Client: What chemical problem does this site pose?

Consultant: The target, a MalT-like TPR region domain-containing protein from Bacillus, presents helices where nonpolar side chains lie beside charged ones. A binder has to cover the greasy surface while accommodating those charges.

Client: The target sequence is MDAVKEHDEKYALARWHLAHRDVQEATKHLRELTGADFEHANQAAFDLSLQYKRLNEWDEAVRIWETLFESSDVHLALKAGIELAKCKEHRQKDAKSALSITESLLSFSSLSERDTKRA

The starting 90-residue minibinder is MSKREKKAERGYKRIERIYRRAMRRSNKESRKKLRKQYKIFKKYYRKIMKMLKKNKNEEIQEFVMKLFALAFKKILNAMLKVIKEDKKKQ

The predicted pose of the binder on its target:
Amino acid sequence: MDAVKEHDEKYALARWHLAHRDVQEATKHLRELTGADFEHANQAAFDLSLQYKRLNEWDEAVRIWETLFESSDVHLALKAGIELAKCKEHRQKDAKSALSITESLLSFSSLSERDTKRA
Amino acid sequence: MSKREKKAERGYKRIERIYRRAMRRSNKESRKKLRKQYKIFKKYYRKIMKMLKKNKNEEIQEFVMKLFALAFKKILNAMLKVIKEDKKKQ
């Protein structure tokens, strides 16, 4: 009971820091709530995942989203699922861009070889 | 429409039928809950359909259908709970 009240107060503090755009302090408090059993635990985890996303700590964000996606909290499971889908689209676009660059480099190498032979 | 888009649309229409029937038969308090749940489901359905139409990558298509199945299961269970509770009070 005292631990639950302490977690609620820490989460409220994190929310206060987010509202005042103090992202680093908010993230510290949200990290400290990781694994805590309290009413807003799932929301706190989702808030933390958005900070990890902002910091480009994608592996950490994905781990949170995967956990929330399996949770019984319908709203947060759906929000996390949407973030996972966006992440998969981003990674797919990055792979396509990398392949396109590689194909361009291979085509350039072939043209250089042909130019040498023609010369 | 793709096979996956048609399947998602069929699921959406089933939820809509359940919603409309429940709204006709439920008390005021239950209708408020059902309306909120249905509004949220419609929001995610629209996002899911947009993704299915936009990105044809097979892995992404499969994942987005898992997301729809989750949304469908969650909304169905939530609405049935409200309907069951409404019947007990009547």
């Amino acid at each position: 009971m005292d631990a639950v009240k302490e977690h609620d107060e820490k989460y409220a503090l994190a929310r206060w820091h987010l509202a005042h755009r103090d992202v680093q302090e908010a993230t510290k408090h949200l990290r400290e709530l990781t694994g805590a059993d309290f009413e807003h635990a799932n929301q706190a985890a989702f808030d933390l995942s958005l900070q990890y996303k902002r910091l480009n700590e994608w592996d950490e964000a994905v781990r949170i989203w995967e956990t929330l996606f399996e949770s019984s909290d319908v709203h947060l499971a759906l929000k996390a699922g949407i973030e996972l889908a966006k992440c998969k689209e981003h990674r797919q676009k990055d792979a396509k861009s990398a392949l396109s660059i590689t194909e361009s480099l291979l085509s350039f190498s072939s043209l250089s070889e042909r130019d040498t032979k023609r010369a | 429409m793709s096979k996956r888009e048609k399947k998602a649309e069929r699921g959406y229409k089933r939820i809509e039928r359940i919603y409309r029937r429940a709204m006709r038969r439920s008390n005021k308090e239950s209708r408020k809950k059902l309306r909120k749940q249905y509004k949220i489901f419609k929001k995610y359905y629209r996002k899911i359909m947009k993704m299915l139409k936009k990105n044809k990558n097979e892995e992404i298509q499969e994942f987005v259908m898992k997301l729809f199945a989750l949304a469908f299961k969650k909304i169905l269970n939530a609405m049935l709970k409200v309907i069951k509770e409404d019947k007990k009070k009547q």

Changes always refer to the binder, and the residues they touch belong to the target. The starting design is our first reference.

Consultant: Every structure and outcome here is a computed prediction, not a measurement.

Client: Is K13R+N57S predicted to strengthen or weaken binding? Lys13, in the first helix, has no steady target contact; Asn57, in a loop, rests against Gln92.

Consultant: Neither; predicted binding stays about the same, so the reference stands. Arg13 makes no lasting contact either, while Ser57 hydrogen-bonds to Gln92. One small polar residue apparently substitutes for another.

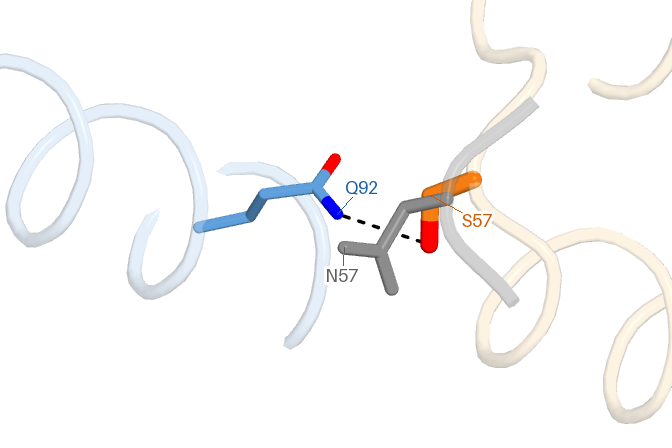
N57S beside target Gln92, with the old side chain gray, the new one orange and target residues blue. The close-ups each come from a single predicted structure, whose polar contacts are dashed; only those that persist from model to model count as bonds in the text.

Client: Is N55H+L70I+K74E likely to hurt? The loop's Asn55 hydrogen-bonds to Gln92. In the third helix, Leu70 touches Phe69 and Ala77, and Lys74 touches Val74.

Consultant: Yes, it likely hurts badly, and no reliable pose emerges. Glutamate reverses a charge and isoleucine branches nearer the backbone; either might disturb the fit.

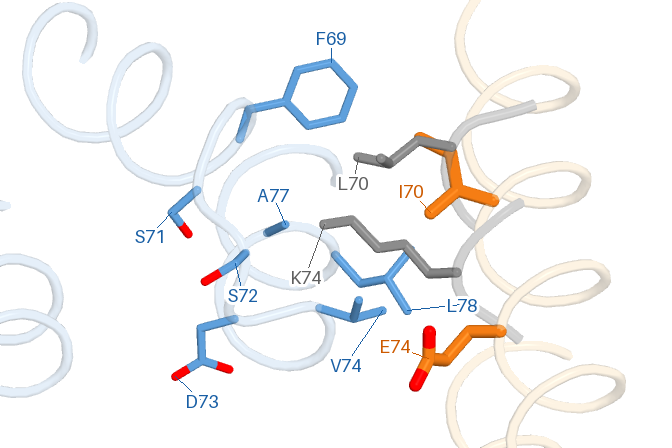
L70I and K74E near target Phe69, Val74 and Ala77.

Client: Does I60N+F63T+K74N make a better binder? Besides Lys74 on Val74, it replaces the third helix's Ile60, against Lys88, Glu89 and Gln92, and Phe63, against Phe69, Leu84, Ala85 and Lys88.

Consultant: No, a far poorer one is predicted, with no dependable placement. Short polar side chains probably cover this surface badly, though the three changes cannot be separated.

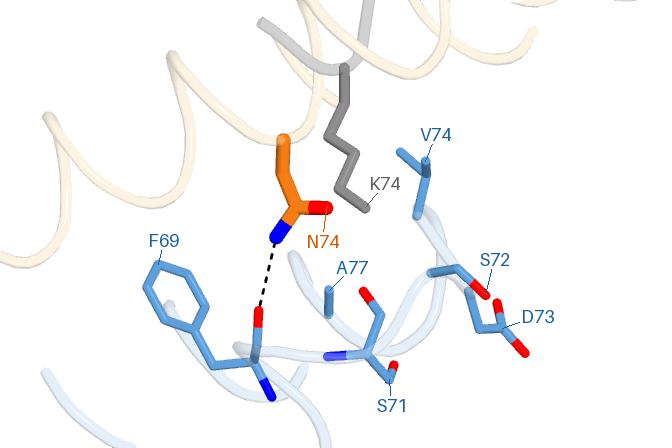
K74N near target Phe69, Val74 and Ala77.

Client: How would binding shift with I60L+F63H? Both original residues lie against Lys88.

Consultant: It would likely weaken, and the pose becomes uncertain. Histidine keeps a ring but is more polar, which may suit the target's Leu84 and Ala85 poorly. Leucine's different shape could also contribute.

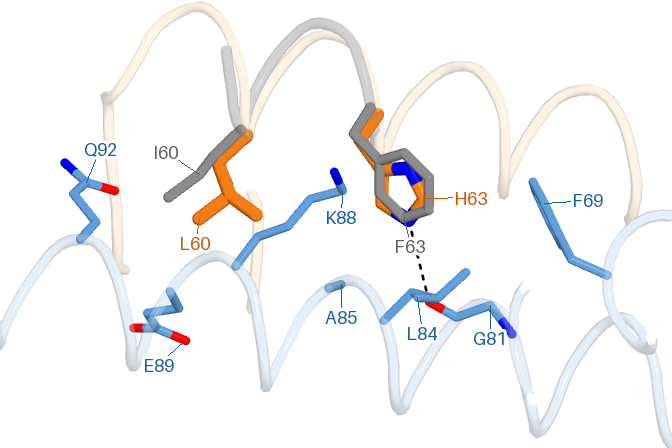
F63H and I60L near target Leu84, Ala85 and Lys88.

Client: Does K54M+E59P+F63L compromise binding? Lys54, in the second helix, sits near the like-charged Lys93, Glu59 grazes Lys88, and Phe63 covers Leu84 and its neighbors.

Consultant: Yes, predicted binding is severely compromised, with no clear pose. Proline may distort the third helix, and leucine offers less surface than phenylalanine.

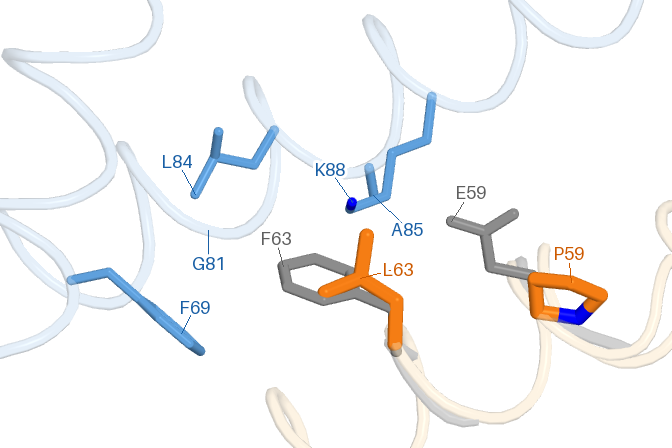
F63L and E59P laid onto the earlier pose, near target Leu84 and Lys88.

Client: Would Y44F+N55S+I60V+A71L strengthen or weaken it? Tyr44, in the second helix, touches Leu78 and Ile82, and Ala71, in the third, touches Leu78. Asn55 and Ile60 both meet Gln92.

Consultant: Neither; the prediction is about level, so none is kept. Phe44 reaches His75, Leu78, Lys79 and Ile82, Ser55 hydrogen-bonds to Glu89, Val60 retains only Lys88, and Leu71 stays on Leu78. Gains and losses may cancel.

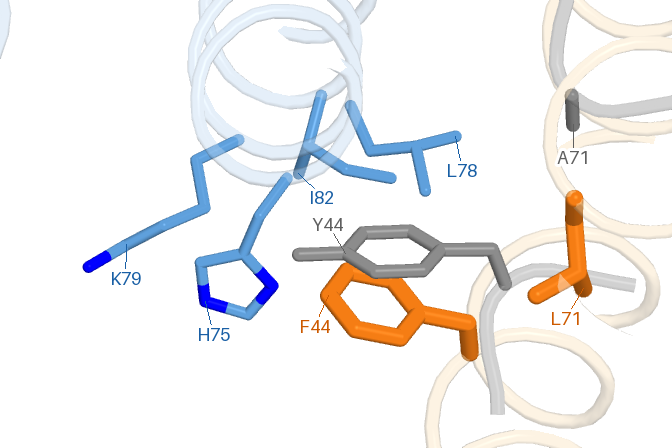
Y44F and A71L near target His75, Leu78 and Ile82.

Client: Might N55D+F63Y+L67A+L70K hurt? Asn55 bonds to Gln92, Phe63 and Leu70 share Phe69, and Leu67, between them, covers Leu78, Gly81 and Ile82.

Consultant: Yes, it probably hurts greatly, leaving no trustworthy pose. Alanine could leave a hollow in the middle of the interface, though three other changes accompany it.

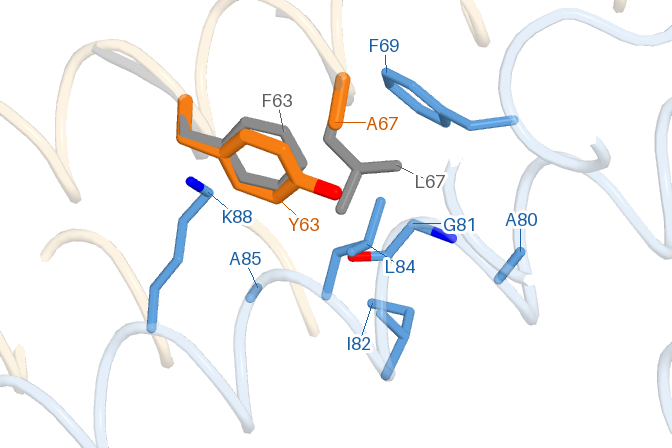
F63Y and L67A laid onto the earlier pose, near target Phe69, Gly81 and Leu84.

Client: Is K54A+N55D a better binder than the reference? Lys54 is close to Lys93, and Asn55 bonds to Gln92.

Consultant: No, it is predicted to be poorer. Ala54 has no steady partner, and Asp55 sits near Glu89, perhaps trading one repulsion for another. The pose moves, taking binder Met51 and Leu67 off target Ile82.

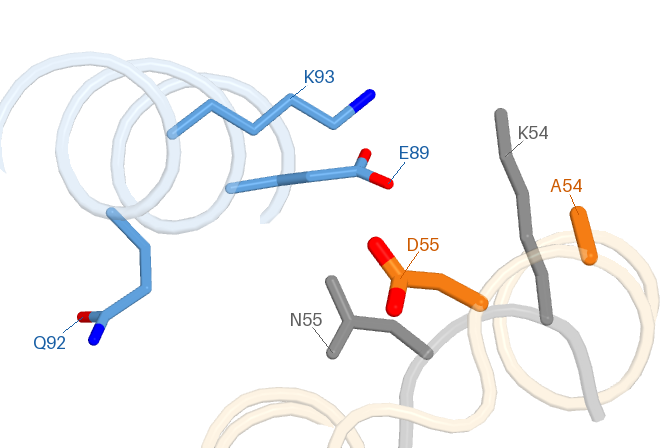
N55D and K54A near target Glu89, Gln92 and Lys93.

Client: What would Y44I+E59K+I60L+K66E do? Tyr44 covers Leu78 and Ile82, Glu59 and Ile60 meet Lys88, and Lys66 has no steady contact.

Consultant: Binding would likely weaken sharply, with no reliable pose. Losing the ring at 44 or placing lysine near the target's Lys88 could each be costly.

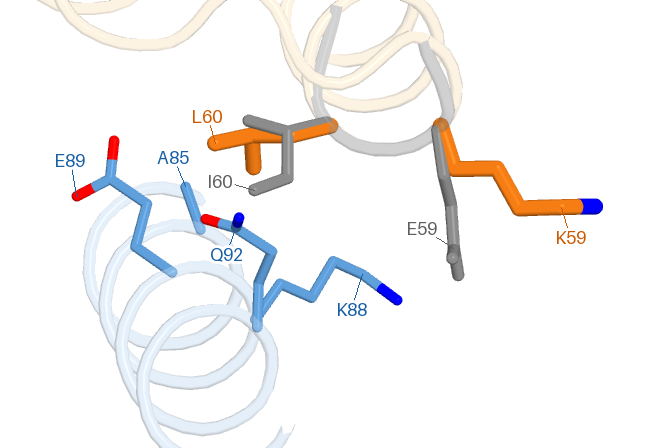
I60L and E59K laid onto the earlier pose, near target Lys88 and Glu89.

Client: Tell me if K36R+Q37L+I60V+V64L compromises binding. Only Ile60 has steady contacts, with Lys88, Glu89 and Gln92.

Consultant: It doesn't; predicted binding strengthens, and this becomes the reference. Val60 keeps Lys88 and Glu89, Leu64 brushes Ala85, and Arg36 and Leu37 have no lasting partners. Binder Tyr44 gains a hydrogen bond to target His75. The helices may settle better, but no single change can take credit.

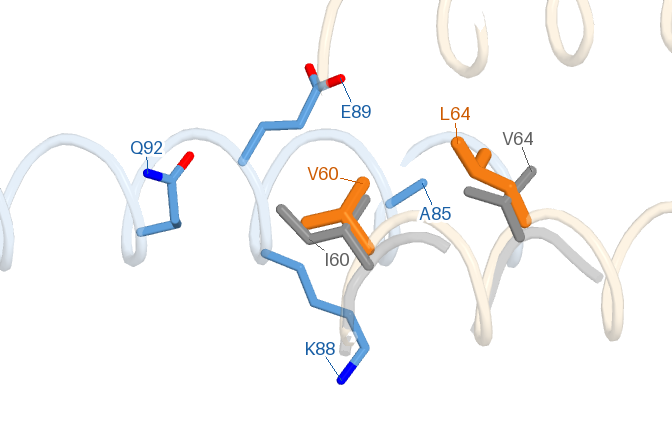
I60V and V64L near target Ala85, Lys88 and Glu89.

Client: Is Y44F+N55S predicted to strengthen or weaken binding? Tyr44 now bonds to His75 and touches Leu78, Lys79 and Ile82. Asn55 touches Glu89 and bonds to Gln92.

Consultant: To strengthen it, so both changes carry forward. Phe44 lies on Leu78 and Ile82, while Ser55 has no steady contact. The pose shifts, bringing binder Ile40 onto His75 and Leu78, and binder Ile48 onto Ile82. That packing may outweigh the lost hydrogen bonds. The same pair appeared in an earlier, level design, so context seems to matter.

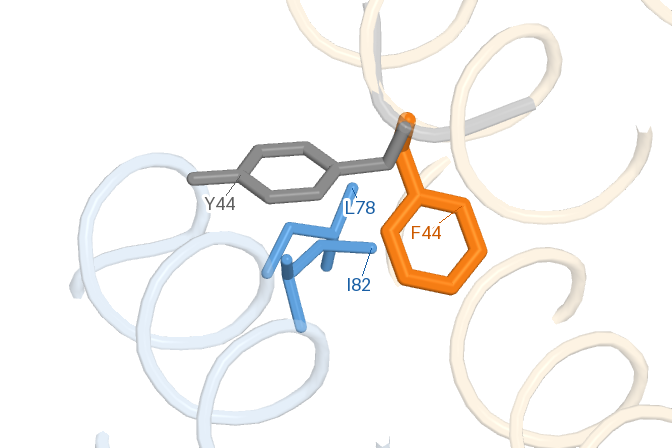
Y44F near target Leu78 and Ile82, with the old binder laid onto the new pose.

Client: Is F44Y+A71F+K74T likely to hurt? Phe44 and Ala71 share Leu78. Lys74 now lies along Phe69 and Ala77, hydrogen-bonding to Phe69's backbone.

Consultant: Yes, heavy damage is predicted, and the placement is uncertain. Tyrosine served at 44 before, so crowding by Phe71 or threonine's short reach seems more suspect.

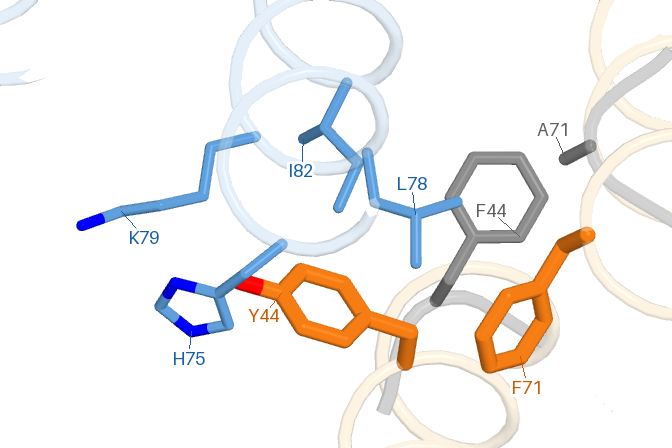
F44Y and A71F near target His75, Leu78 and Ile82.

Client: Is L64M+L70R a better binder? Leu64 just reaches Ala85, and Leu70 rests on Phe69.

Consultant: No, they are predicted to be on par, and the reference stays. Met64 meets Ala85 and Lys88; Arg70 keeps Phe69 and forms a salt bridge with target Glu70. Binder Lys47 and Ile48 leave target Ile82, possibly offsetting those gains.

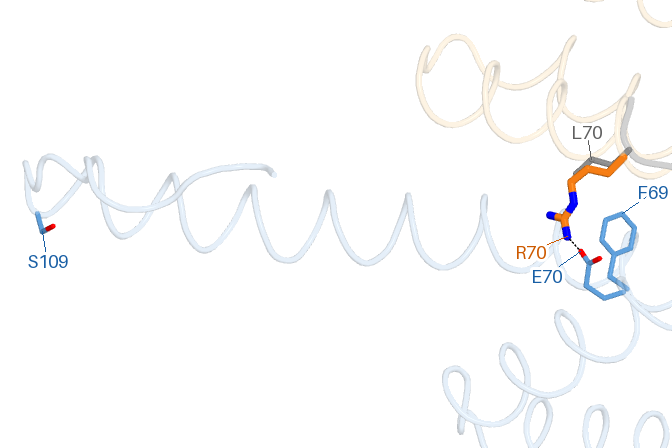
L70R near target Phe69 and Glu70.

Client: How would binding shift with F44M+L67I? Phe44 covers Leu78 and Ile82; Leu67 covers Phe69 and Gly81.

Consultant: It would probably not shift, so neither is kept. Both replacements retain those partners, Met44 adding Gly81 and Ile67 adding Leu84. Nonpolar bulk seems sufficient at 44, even without a ring.

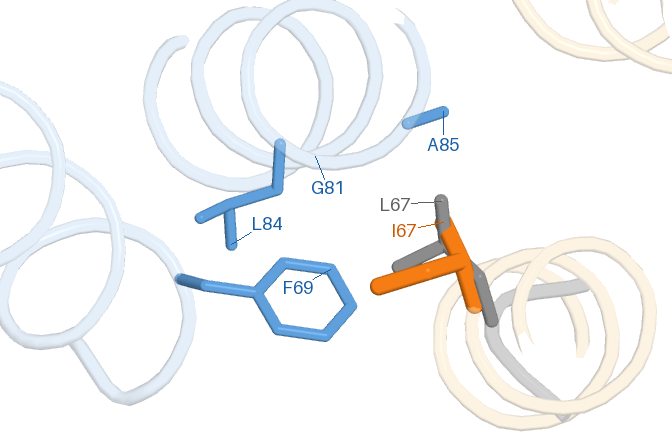
L67I near target Phe69, Gly81 and Leu84.

Client: Does E59D+F63E+A71M+A78M compromise it? Phe63 now touches Leu84, Ala85, Lys88 and Leu105, and Ala71 touches Leu78. Glu59 skims Lys88, and Ala78 skims Val74.

Consultant: Yes, severely in the prediction, with no convincing pose. Burying glutamate among leucines is a plausible cause, although the methionines might also crowd the interface.

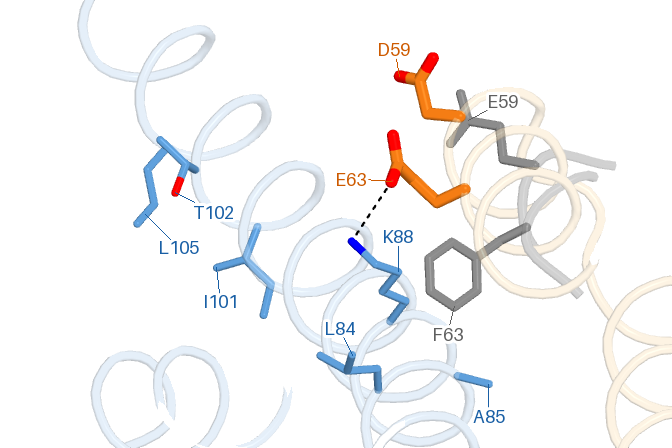
F63E and E59D near target Leu84, Lys88 and Leu105.

Client: Would I40V+F63Y strengthen or weaken binding? Ile40 touches His75 and Leu78, and Phe63 sits among Leu84, Ala85, Lys88 and Leu105.

Consultant: Neither; expected binding is about unchanged, and the reference holds. Val40 keeps both partners, and Tyr63 keeps Leu84 and Lys88. Preserving the six-membered ring apparently suffices, hinting that F63Y was not the main trouble earlier.

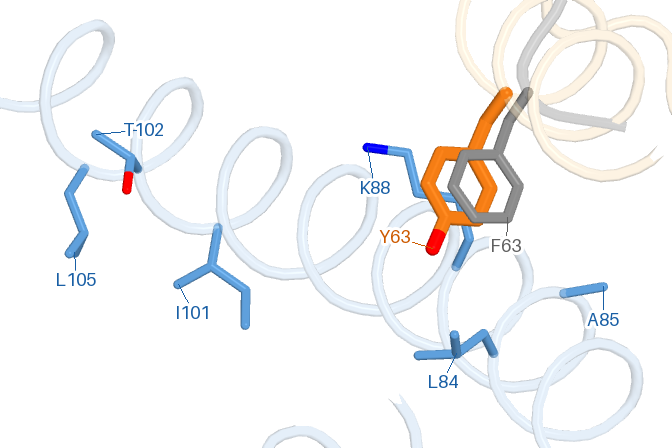
F63Y near target Leu84, Lys88 and Leu105.

Client: Could F44V+S55K hurt? Phe44 lies on Leu78 and Ile82, and Ser55 has no steady contact.

Consultant: Yes, it likely hurts a great deal, and the pose is unresolved. Valine may be too short to span what phenylalanine or methionine covers, though Lys55 could share the blame.

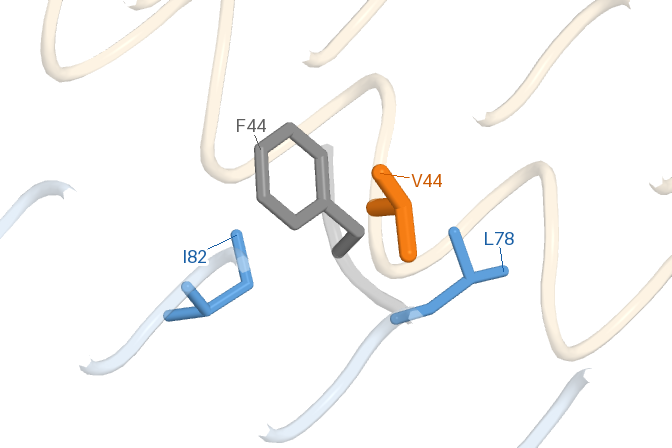
F44V near target Leu78 and Ile82.

Client: Does V60W+F63L+K73N bind better? Val60 lightly touches Lys88, Glu89 and Gln92, Phe63 covers Leu84, Ala85, Lys88 and Leu105, and Lys73 has no steady partner.

Consultant: No, it is predicted to be far poorer. Trp60 meets Ala85 and Glu89, Asn73 grazes Ser110, and Leu63 loses Leu84 while keeping the rest. Tryptophan's bulk and the missing ring at 63 may spoil the fit.

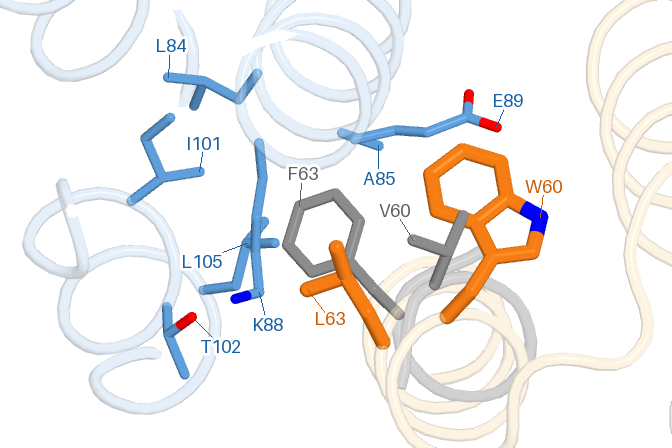
F63L and V60W near target Leu84, Ala85 and Glu89.

Client: How would binding shift with K32R+K43E+A71G? Neither lysine, both in the second helix, has a steady contact; Ala71 touches Leu78.

Consultant: It would probably strengthen, making this the reference. Arg32 and Glu43 have no lasting partners, and Gly71 only brushes Leu78. Binder Leu67 regains target Ile82, and binder Asn57 regains Gln92. Glycine might allow a closer approach, but the contacts do not settle the cause.

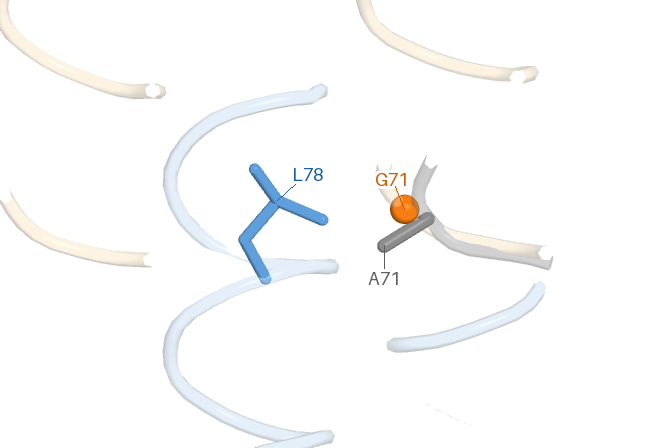
A71G beside target Leu78.

Client: Which design is best overall?

Consultant: That last one, with a confidently modelled interface and far better predicted binding than the start. It carries K32R+K36R+Q37L+K43E+Y44F+N55S+I60V+V64L+A71G, and its sequence is MSKREKKAERGYKRIERIYRRAMRRSNKESRRKLRRLYKIFKEFYRKIMKMLKKSKNEEVQEFLMKLFALGFKKILNAMLKVIKEDKKKQ

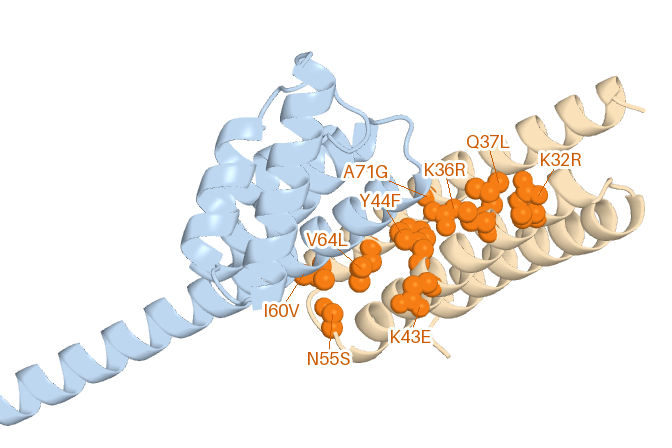
The final complex, with the target pale blue, the binder pale orange and side chains differing from the start as orange spheres.

Client: What does this target want from a binder?

Consultant: The predictions favor two helices laying nonpolar side chains across the target's Phe69, Leu78, Ile82, Leu84 and Ala85. On the binder, that means phenylalanine or methionine at 44, phenylalanine or tyrosine at 63, and leucine or isoleucine at 67, supported by Ile40, Ile48, Met51 and Ile75. They also favor a compact valine at 60, leucine or arginine at 70, and lysine at 74 reaching the backbone of target Phe69. Glycine at 71 features in the best design, though leucine was tolerated earlier.

They disfavor smaller or charged residues at 63, valine or isoleucine at 44, replacing Lys74, and aspartate at 55 near target Glu89. Each appeared alongside other changes, so these warnings are inferences. Extra hydrogen bonds or salt bridges brought no dependable predicted gain; a close nonpolar fit seems to matter more.